The target is a DUF3237 domain-containing protein from Myxococcia.

Target sequence: MAAGRVGVASLRDSGREEETMEPLELVPLCKAFIQVDQTIALERTPTGSLLIGELVDSVWEGERFSLRQRGRAAGDWLDVAPDGTARVDVRLTLESDEGALVFVQYTGRTNLETGAAYTCPQFRTGASGLEWLNRVQAVAKGHFDAETMTVTYPEIFEMR

Starting minibinder sequence: SEEEALRRMLRTAKSAFRQAEREEENGDADIATLFVLLITYRSLLRQLERFPAENDPDPDSPAGRLSREVERILDKLLELIERLERQRERRRR

The two are predicted to dock like this:
């Protein structure tokens, strides 16, 4: 055993060693519901189709917060490539009963045939008591029901 | 008016549906395009069904008749999707 390889272990102690050495954990964060209403379609563009969905209601509930959509500046940009690859880009603002505001943005992939969605929510807030959300990277598996025009995330997880 | 806007949206969507039908007849159909059309037509139907309840409750109103037309097109679109899915499955064998 070469003595020079012992030095490599000391380099691993210089920073965020615990995060890089431990397996990824998924911890329950919340569930979410999104109601889509009006959709505008730009069909057969040179790069595919773009569906722009207006979000009119949303509820995000977990053990540490309960939030509901504030306002109408909320949308889902669904980009469907010529090969059928479908990408979502969603943005909305949420509000607690106490008036705390949380902005949500997520991207992801969706399967148009099954309605499955795989997304990565991110949060932005200045609200007291919710600052920890600014440091959360979430992931979720959800379902879009085209008959009701709803997206449901039974469980959204924070990555640790 | 809201009704006139919905009629314009329907005319555009019908043109896209007819193009999809021609593409299927020519063997050029794209199933992703058909799902985009499905979502578009369901969005239109939802808006049209809400319109009579809020503004004109008569189911035989102009909006009510548009709703039935959208439903007929949705049925045809679902049949077309189903046929193309079977064709894709056969090609993969």
């Amino acid at each position: 055993m070469a003595a020079g390889r012992v030095g490599v272990a000391s380099l691993r102690d210089s920073g965020r060693e615990e995060e890089t050495m431990e397996p990824l954990e998924l911890v329950p964060l919340c569930k979410a519901f999104i109601q889509v209403d009006q959709t505008i379609a730009l069909e057969r563009t040179p790069t595919g189709s773009l569906l722009i969905g207006e979000l009119v209601d949303s509820v995000w509930e977990g053990e540490r917060f309960s939030l509901r959509q504030r306002g109408r500046a909320a949308g889902d940009w669904l980009d469907v490539a010529p090969d059928g690859t479908a990408r979502v880009d969603v943005r909305l603002t949420l509000e607690s009963d106490e008036g705390a505001l949380v902005f949500v943005q997520y991207t992801g992939r969706t399967n148009l045939e099954t309605g499955a969605a795989y997304t990565c929510p991110q949060f932005r807030t200045g609200a007291s008591g919710l600052e920890w959300l600014n440091r959360v990277q979430a992931v979720a598996k959800g379902h879009f029901d085209a008959e009701t025009m709803t997206v449901t995330y039974p469980e959204i997880f924070e990555m640790r | 008016s809201e009704e006139e806007a919905l009629r314009r949206m329907l005319r555009t969507a019908k043109s896209a549906f007819r193009q999809a039908e021609r593409e299927e007849e020519n063997g050029d159909a794209d199933i992703a395009t058909l799902f985009v059309l499905l979502i578009t037509y369901r969005s239109l139907l939802r808006q049209l069904e809400r319109f009579p309840a809020e503004n004109d409750p008569d189911p035989d109103s102009p909006a009510g008749r548009l709703s039935r037309e959208v439903e007929r097109i949705l049925d045809k679109l679902l049949e077309l999707i189903e046929r193309l899915e079977r064709q894709r499955e056969r090609r993969r064998r």

All structures and binding effects here are computed estimates that await experimental confirmation.

The first mutant, A32L/V36T/R42K, is predicted to render the binder less potent than the starting design. At the start, three contacts involve these helix 2 positions: A32 grazes target V80, G84 and L112, V36 rests on target S49, L51 and V80, and R42 forms a salt bridge with target E147. The mutant cannot be placed reliably on the target. Added bulk at 32 or added polarity at 36 could be responsible, but the changes cannot be separated.

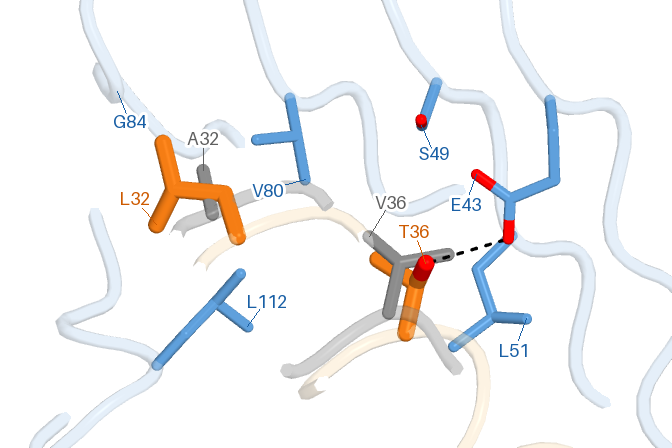
V36T and A32L near target S49, L51, V80 and L112, with old side chains in gray, new ones in orange and target residues in blue. Here and below, any dashes link polar atoms that lie close in one sampled model; some don't hold up in repeat predictions, and the text doesn't count them.

The expectation for A16Q/T33E/F35Y is that binding stays about the same. Q16 reaches target E43, and E33 makes a salt bridge with target R44, where the original residues made only glancing contact. Y35 lies against target L112 and E113, as the phenylalanine did. The added contacts bring no net gain, so the starting sequence remains the working design.

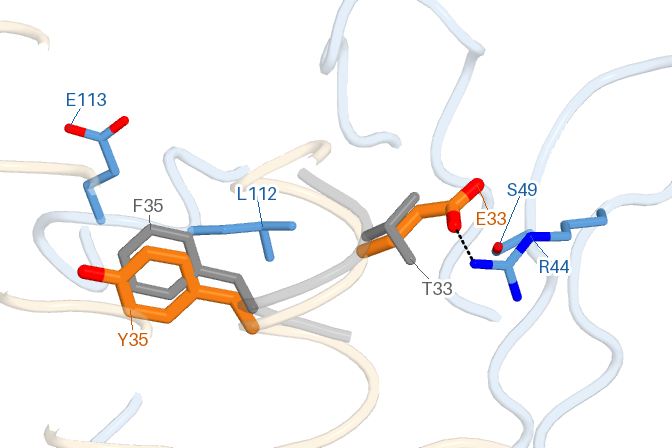
F35Y and T33E with target R44, L112 and E113.

R42T alone is modelled as a probable impairment. The binder's arginine lies along target A146 and pairs with target E147, whereas the mutant has no dependable pose. Threonine is short and uncharged, so it presumably cannot replace that salt bridge.

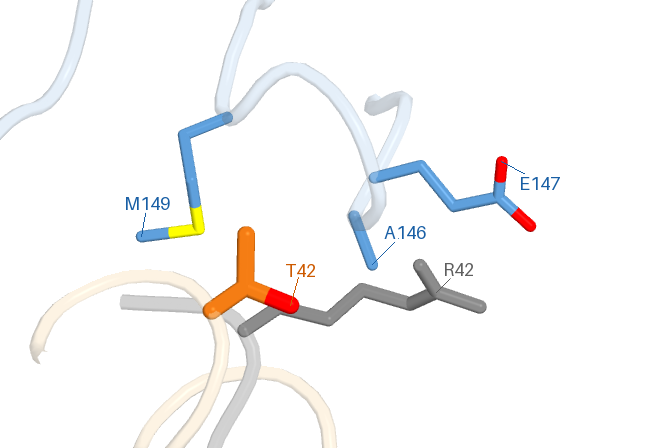
R42T with target A146, E147 and M149.

Against the working design, Q19T/S43G/E85R is predicted to give a poorer binder. Beforehand, Q19 touches target R44, S43 hydrogen-bonds to the backbone of target D37 and T39, and E85 sits near the like-charged target E113. The mutant's placement is uncertain. Any relief of repulsion at 85 may be outweighed by the other changes, as glycine both removes the hydroxyl and tends to loosen a helix.

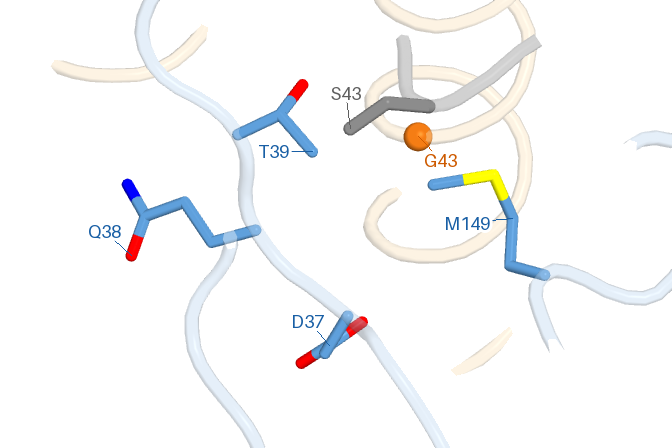
S43G with target D37, Q38 and T39.

S43V may, by prediction, make the binder less potent. Valine lacks the hydroxyl that bonds to the target backbone at D37 and T39, and no reliable complex emerges. Together with the glycine mutant, this suggests that the site needs a small side chain able to hydrogen-bond.

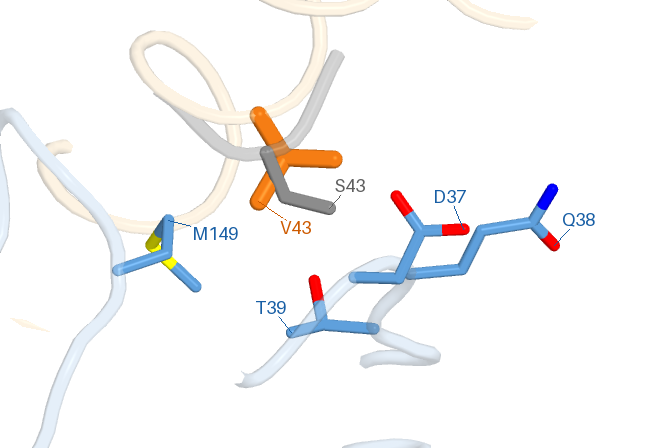
S43V with target D37, T39 and M149.

V36S is expected to weaken binding. The binder's valine covers a largely nonpolar patch of target strand residues, S49, L51 and V80, and with serine the pose is unresolved. A smaller, polar residue probably covers this patch poorly, which would also fit the earlier mutant containing threonine.

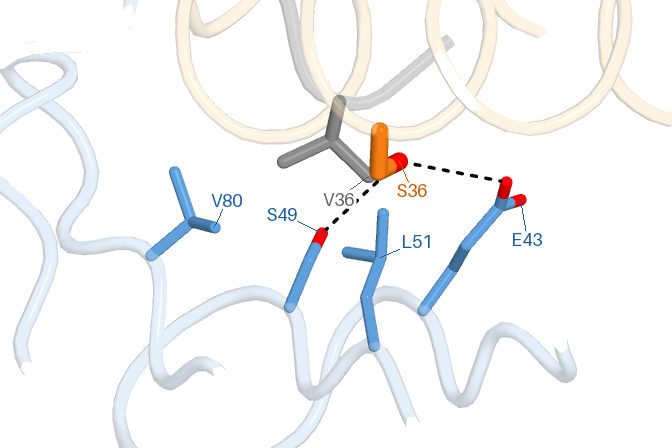
V36S with target S49, L51 and V80.

For E23P/V36I/R46I, the computed outcome is a probable impairment. The changes remove two salt bridges, from E23 to target R44 and from R46 to target D37, and put a helix-breaking proline in helix 1. With no trustworthy structure of the complex, the conservative change at 36 cannot be judged separately.

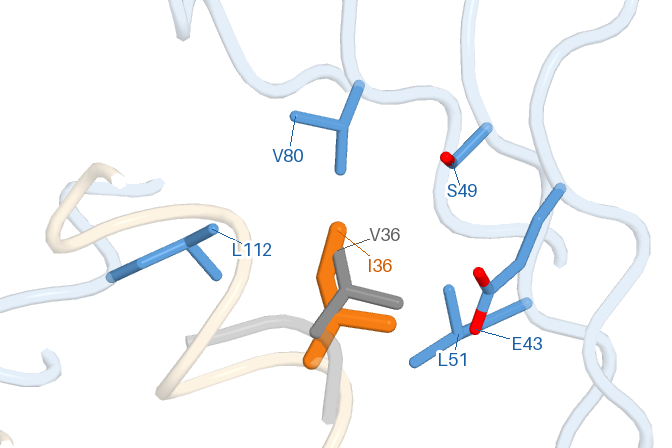
V36I with target E43, S49, L51 and V80.

A32G is predicted to yield a better binder than the working design. Alanine only brushed the target, while G32 and its neighbor I31 both make backbone-to-backbone hydrogen bonds with target P82. Removing the methyl group plausibly lets the start of helix 2 approach this loop. Binder D30 and T33 also gain contacts with target R44, although R46 loses its salt bridge to target D37 and S43 its bond to target T39. A32G is carried forward.

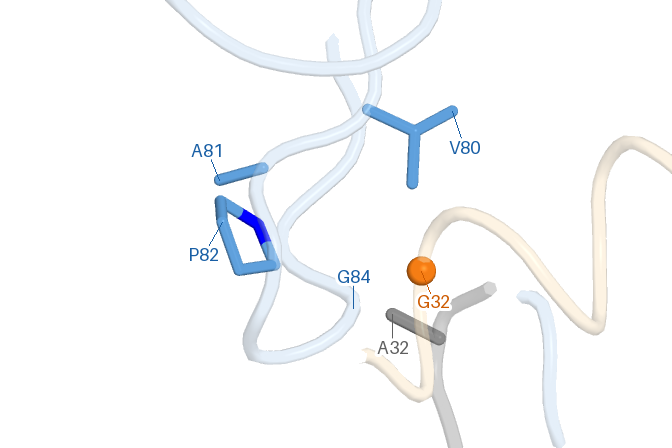
A32G with target V80, A81, P82 and G84.

G32L/R42D/S43V is predicted to render the binder far less potent than the new working design, and it has no well-defined pose. Leucine may crowd the contact with target P82, aspartate puts a negative charge where arginine paired with target E147, and valine cannot keep the hydrogen bond to target D37. Any of the three could contribute.

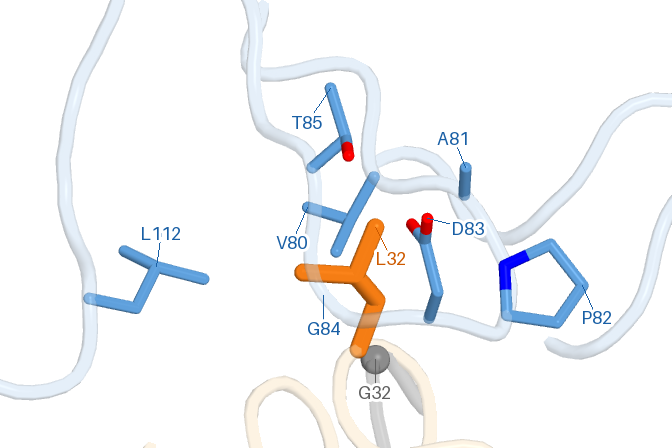
G32L, overlaid on the earlier design's pose, with target V80, P82 and G84.

I39E is expected to weaken binding severely. In the working design, I39 on helix 2 sits against target L51, F144 and M149. The mutant cannot be positioned with confidence, most likely because burying a carboxylate among these hydrophobic side chains is costly.

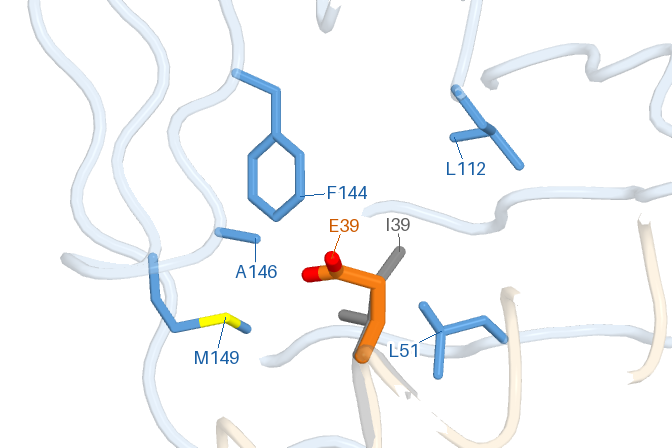
I39E, overlaid on the earlier design's pose, with target L51, F144 and M149.

R46Q is modelled as a probable wash. The binder's arginine, which no longer pairs with target D37, touches target T148. Glutamine touches target M149 instead, and binder R42 gains contact with target A146. The charge at 46 thus appears dispensable in this setting, and the change is not kept.

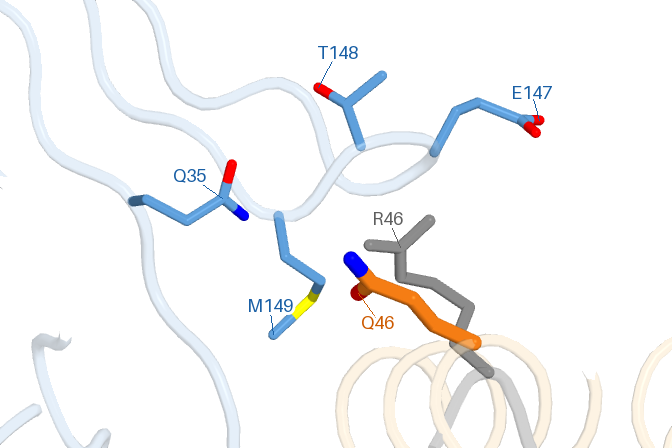
R46Q with target T148 and M149.

Against the working design, E23Q/I39L/R42L is predicted to leave a much poorer binder. Neutral residues at 23 and 42 cannot form the salt bridges to target R44 and E147, and leucine alters the shape presented to target L51, F144 and M149. No reliable pose is available to show which matters most.

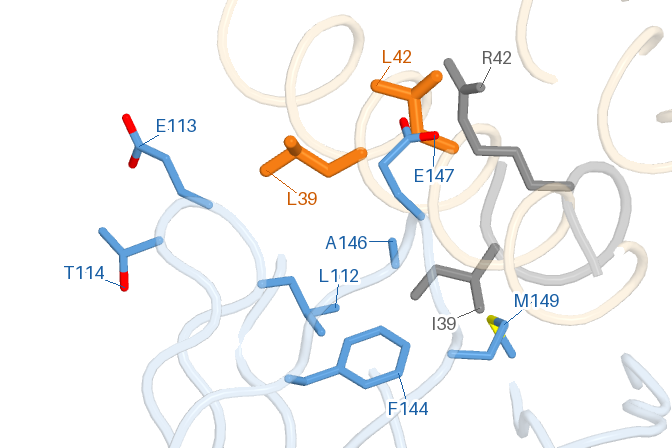
I39L and R42L, overlaid on the earlier design's pose, with target F144, E147 and M149.

R42K may make the binder more potent, according to the prediction. Lysine keeps the salt bridge with target E147 and adds packing against target A146, while binder D30 loses its salt bridge with target R44. The slimmer cation may fit this target loop better. R42K joins the working design, and its showing here hints that the first mutant suffered from its other changes.

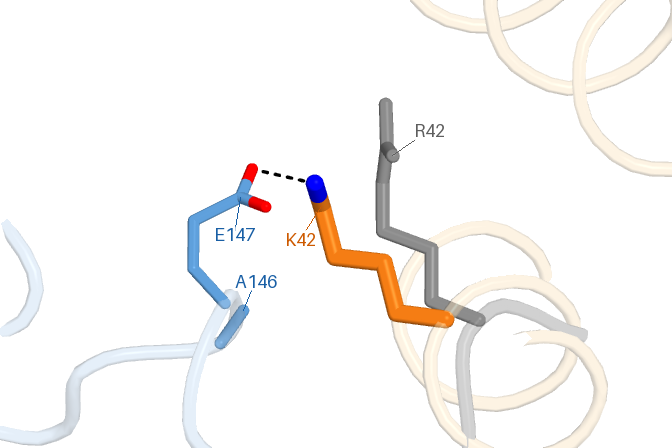
R42K with target A146 and E147.

The expectation for A5R/F35L/R46F is stronger binding. On helix 1, A5 had no stable contact, whereas R5 hydrogen-bonds to target Q38. L35 retains the contacts with target L112 and E113, and F46 those with target T148 and M149, although binder I39 no longer touches M149. An aromatic ring may suit the methionine, but no single change can be credited. All three are kept.

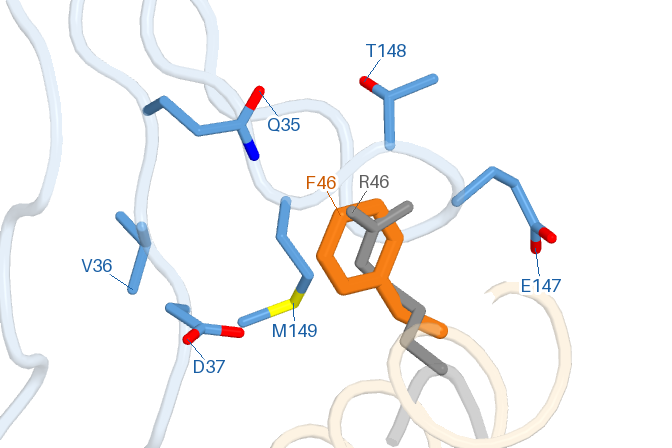
R46F with target D37, T148 and M149.

E23K/G32Q/K42R is computed to be a probable large impairment, with no dependable placement on the target. K23 would face target R44 with a like charge, glutamine adds a side chain where glycine meets target P82, and R42 undoes an earlier gain. The result is consistent with a need for minimal bulk at 32, without isolating it.

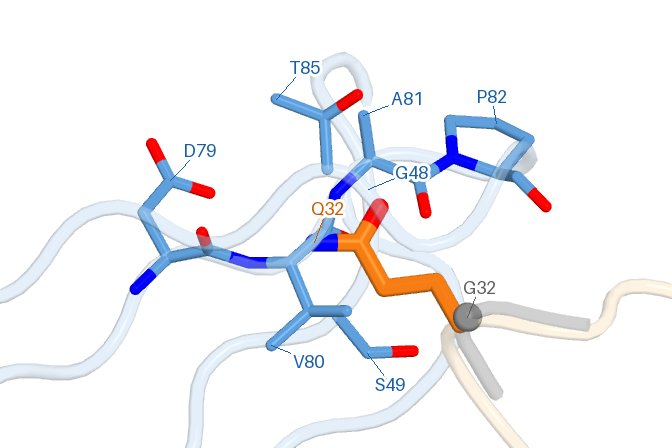
G32Q, overlaid on the earlier design's pose, with target V80, A81 and P82.

F17I/V36I/L38K is predicted to produce a better binder, and it becomes the working design. I36 stays on target V80 but exchanges target S49 and L51 for E43. Binder Q19 shifts from target R44 to E43, binder D28 gains a backbone hydrogen bond to R44, and binder R5 loses its bond to target Q38. Positions 17 and 38 make no consistent target contact before or after, so I36 is the most direct explanation, though indirect effects remain possible.

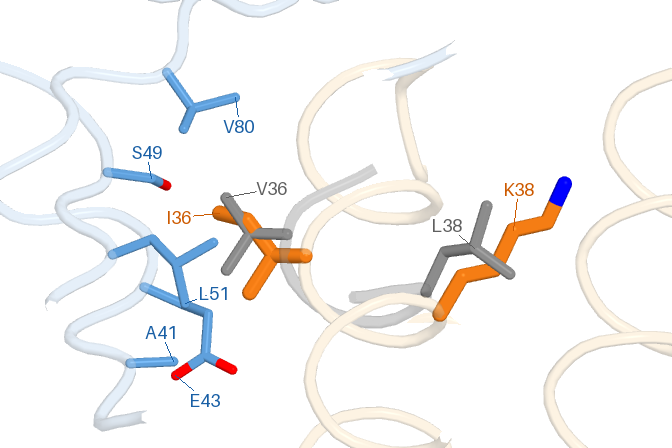
V36I and L38K with target E43, S49, L51 and V80.

Q19Y/D30T/D60G is predicted to render the binder less potent and is not kept. Y19 touches target R44 as well as E43, T30 adds a hydrogen bond to the backbone of target P82, and position 60 makes no steady contact. However, the backbone bonds from binder D28 to target R44 and from binder I31 to target P82 disappear, and binder I36 moves from target E43 to S49. The lost bonds may matter more than the new contacts.

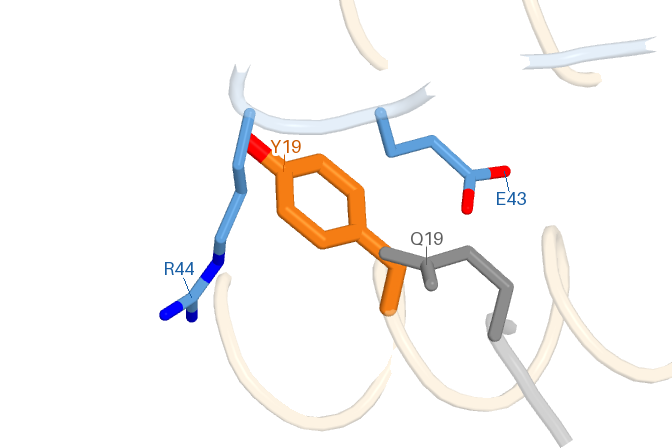
Q19Y with target E43 and R44.

The best design overall carries A5R/F17I/A32G/F35L/V36I/L38K/R42K/R46F. It is predicted to bind far better than the starting design, and its interface is modelled with confidence.

Final sequence: SEEERLRRMLRTAKSAIRQAEREEENGDADIGTLLILKITYKSLLFQLERFPAENDPDPDSPAGRLSREVERILDKLLELIERLERQRERRRR

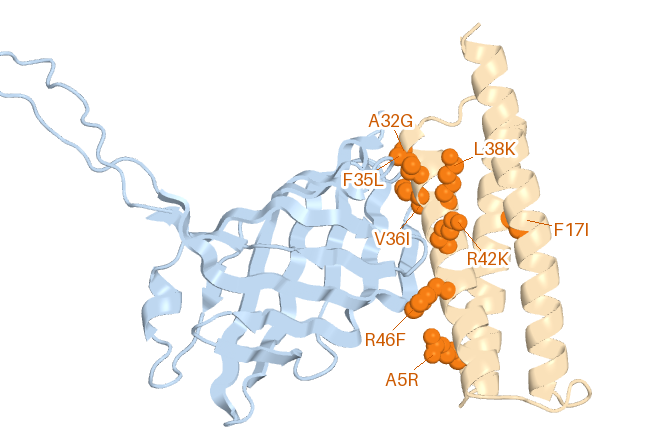
The final complex, with the target in pale blue, the binder in pale orange and side chains that differ from the start as orange spheres.

For this target, the predictions favor an interface carried by binder helix 2. Glycine at 32 allows backbone bonding to target P82, and serine at 43 bonds to the backbone of target D37. Hydrophobic binder residues supply the packing: L35 on target L112, I36 on target V80, I39 on target L51 and F144, and F46, at a more tolerant position, on target M149. Complementary charges surround them, with binder E23 and D28 facing target R44, binder R50 facing target D37, and a cation at 42, preferably lysine, facing target E147. The predictions disfavor a small polar residue at 36, an acid at 39, and loss of the positive charge at 42 or the hydroxyl at 43. Bulk at 32 and loss of the acid at 23 also look best avoided, though that evidence comes only from combined changes.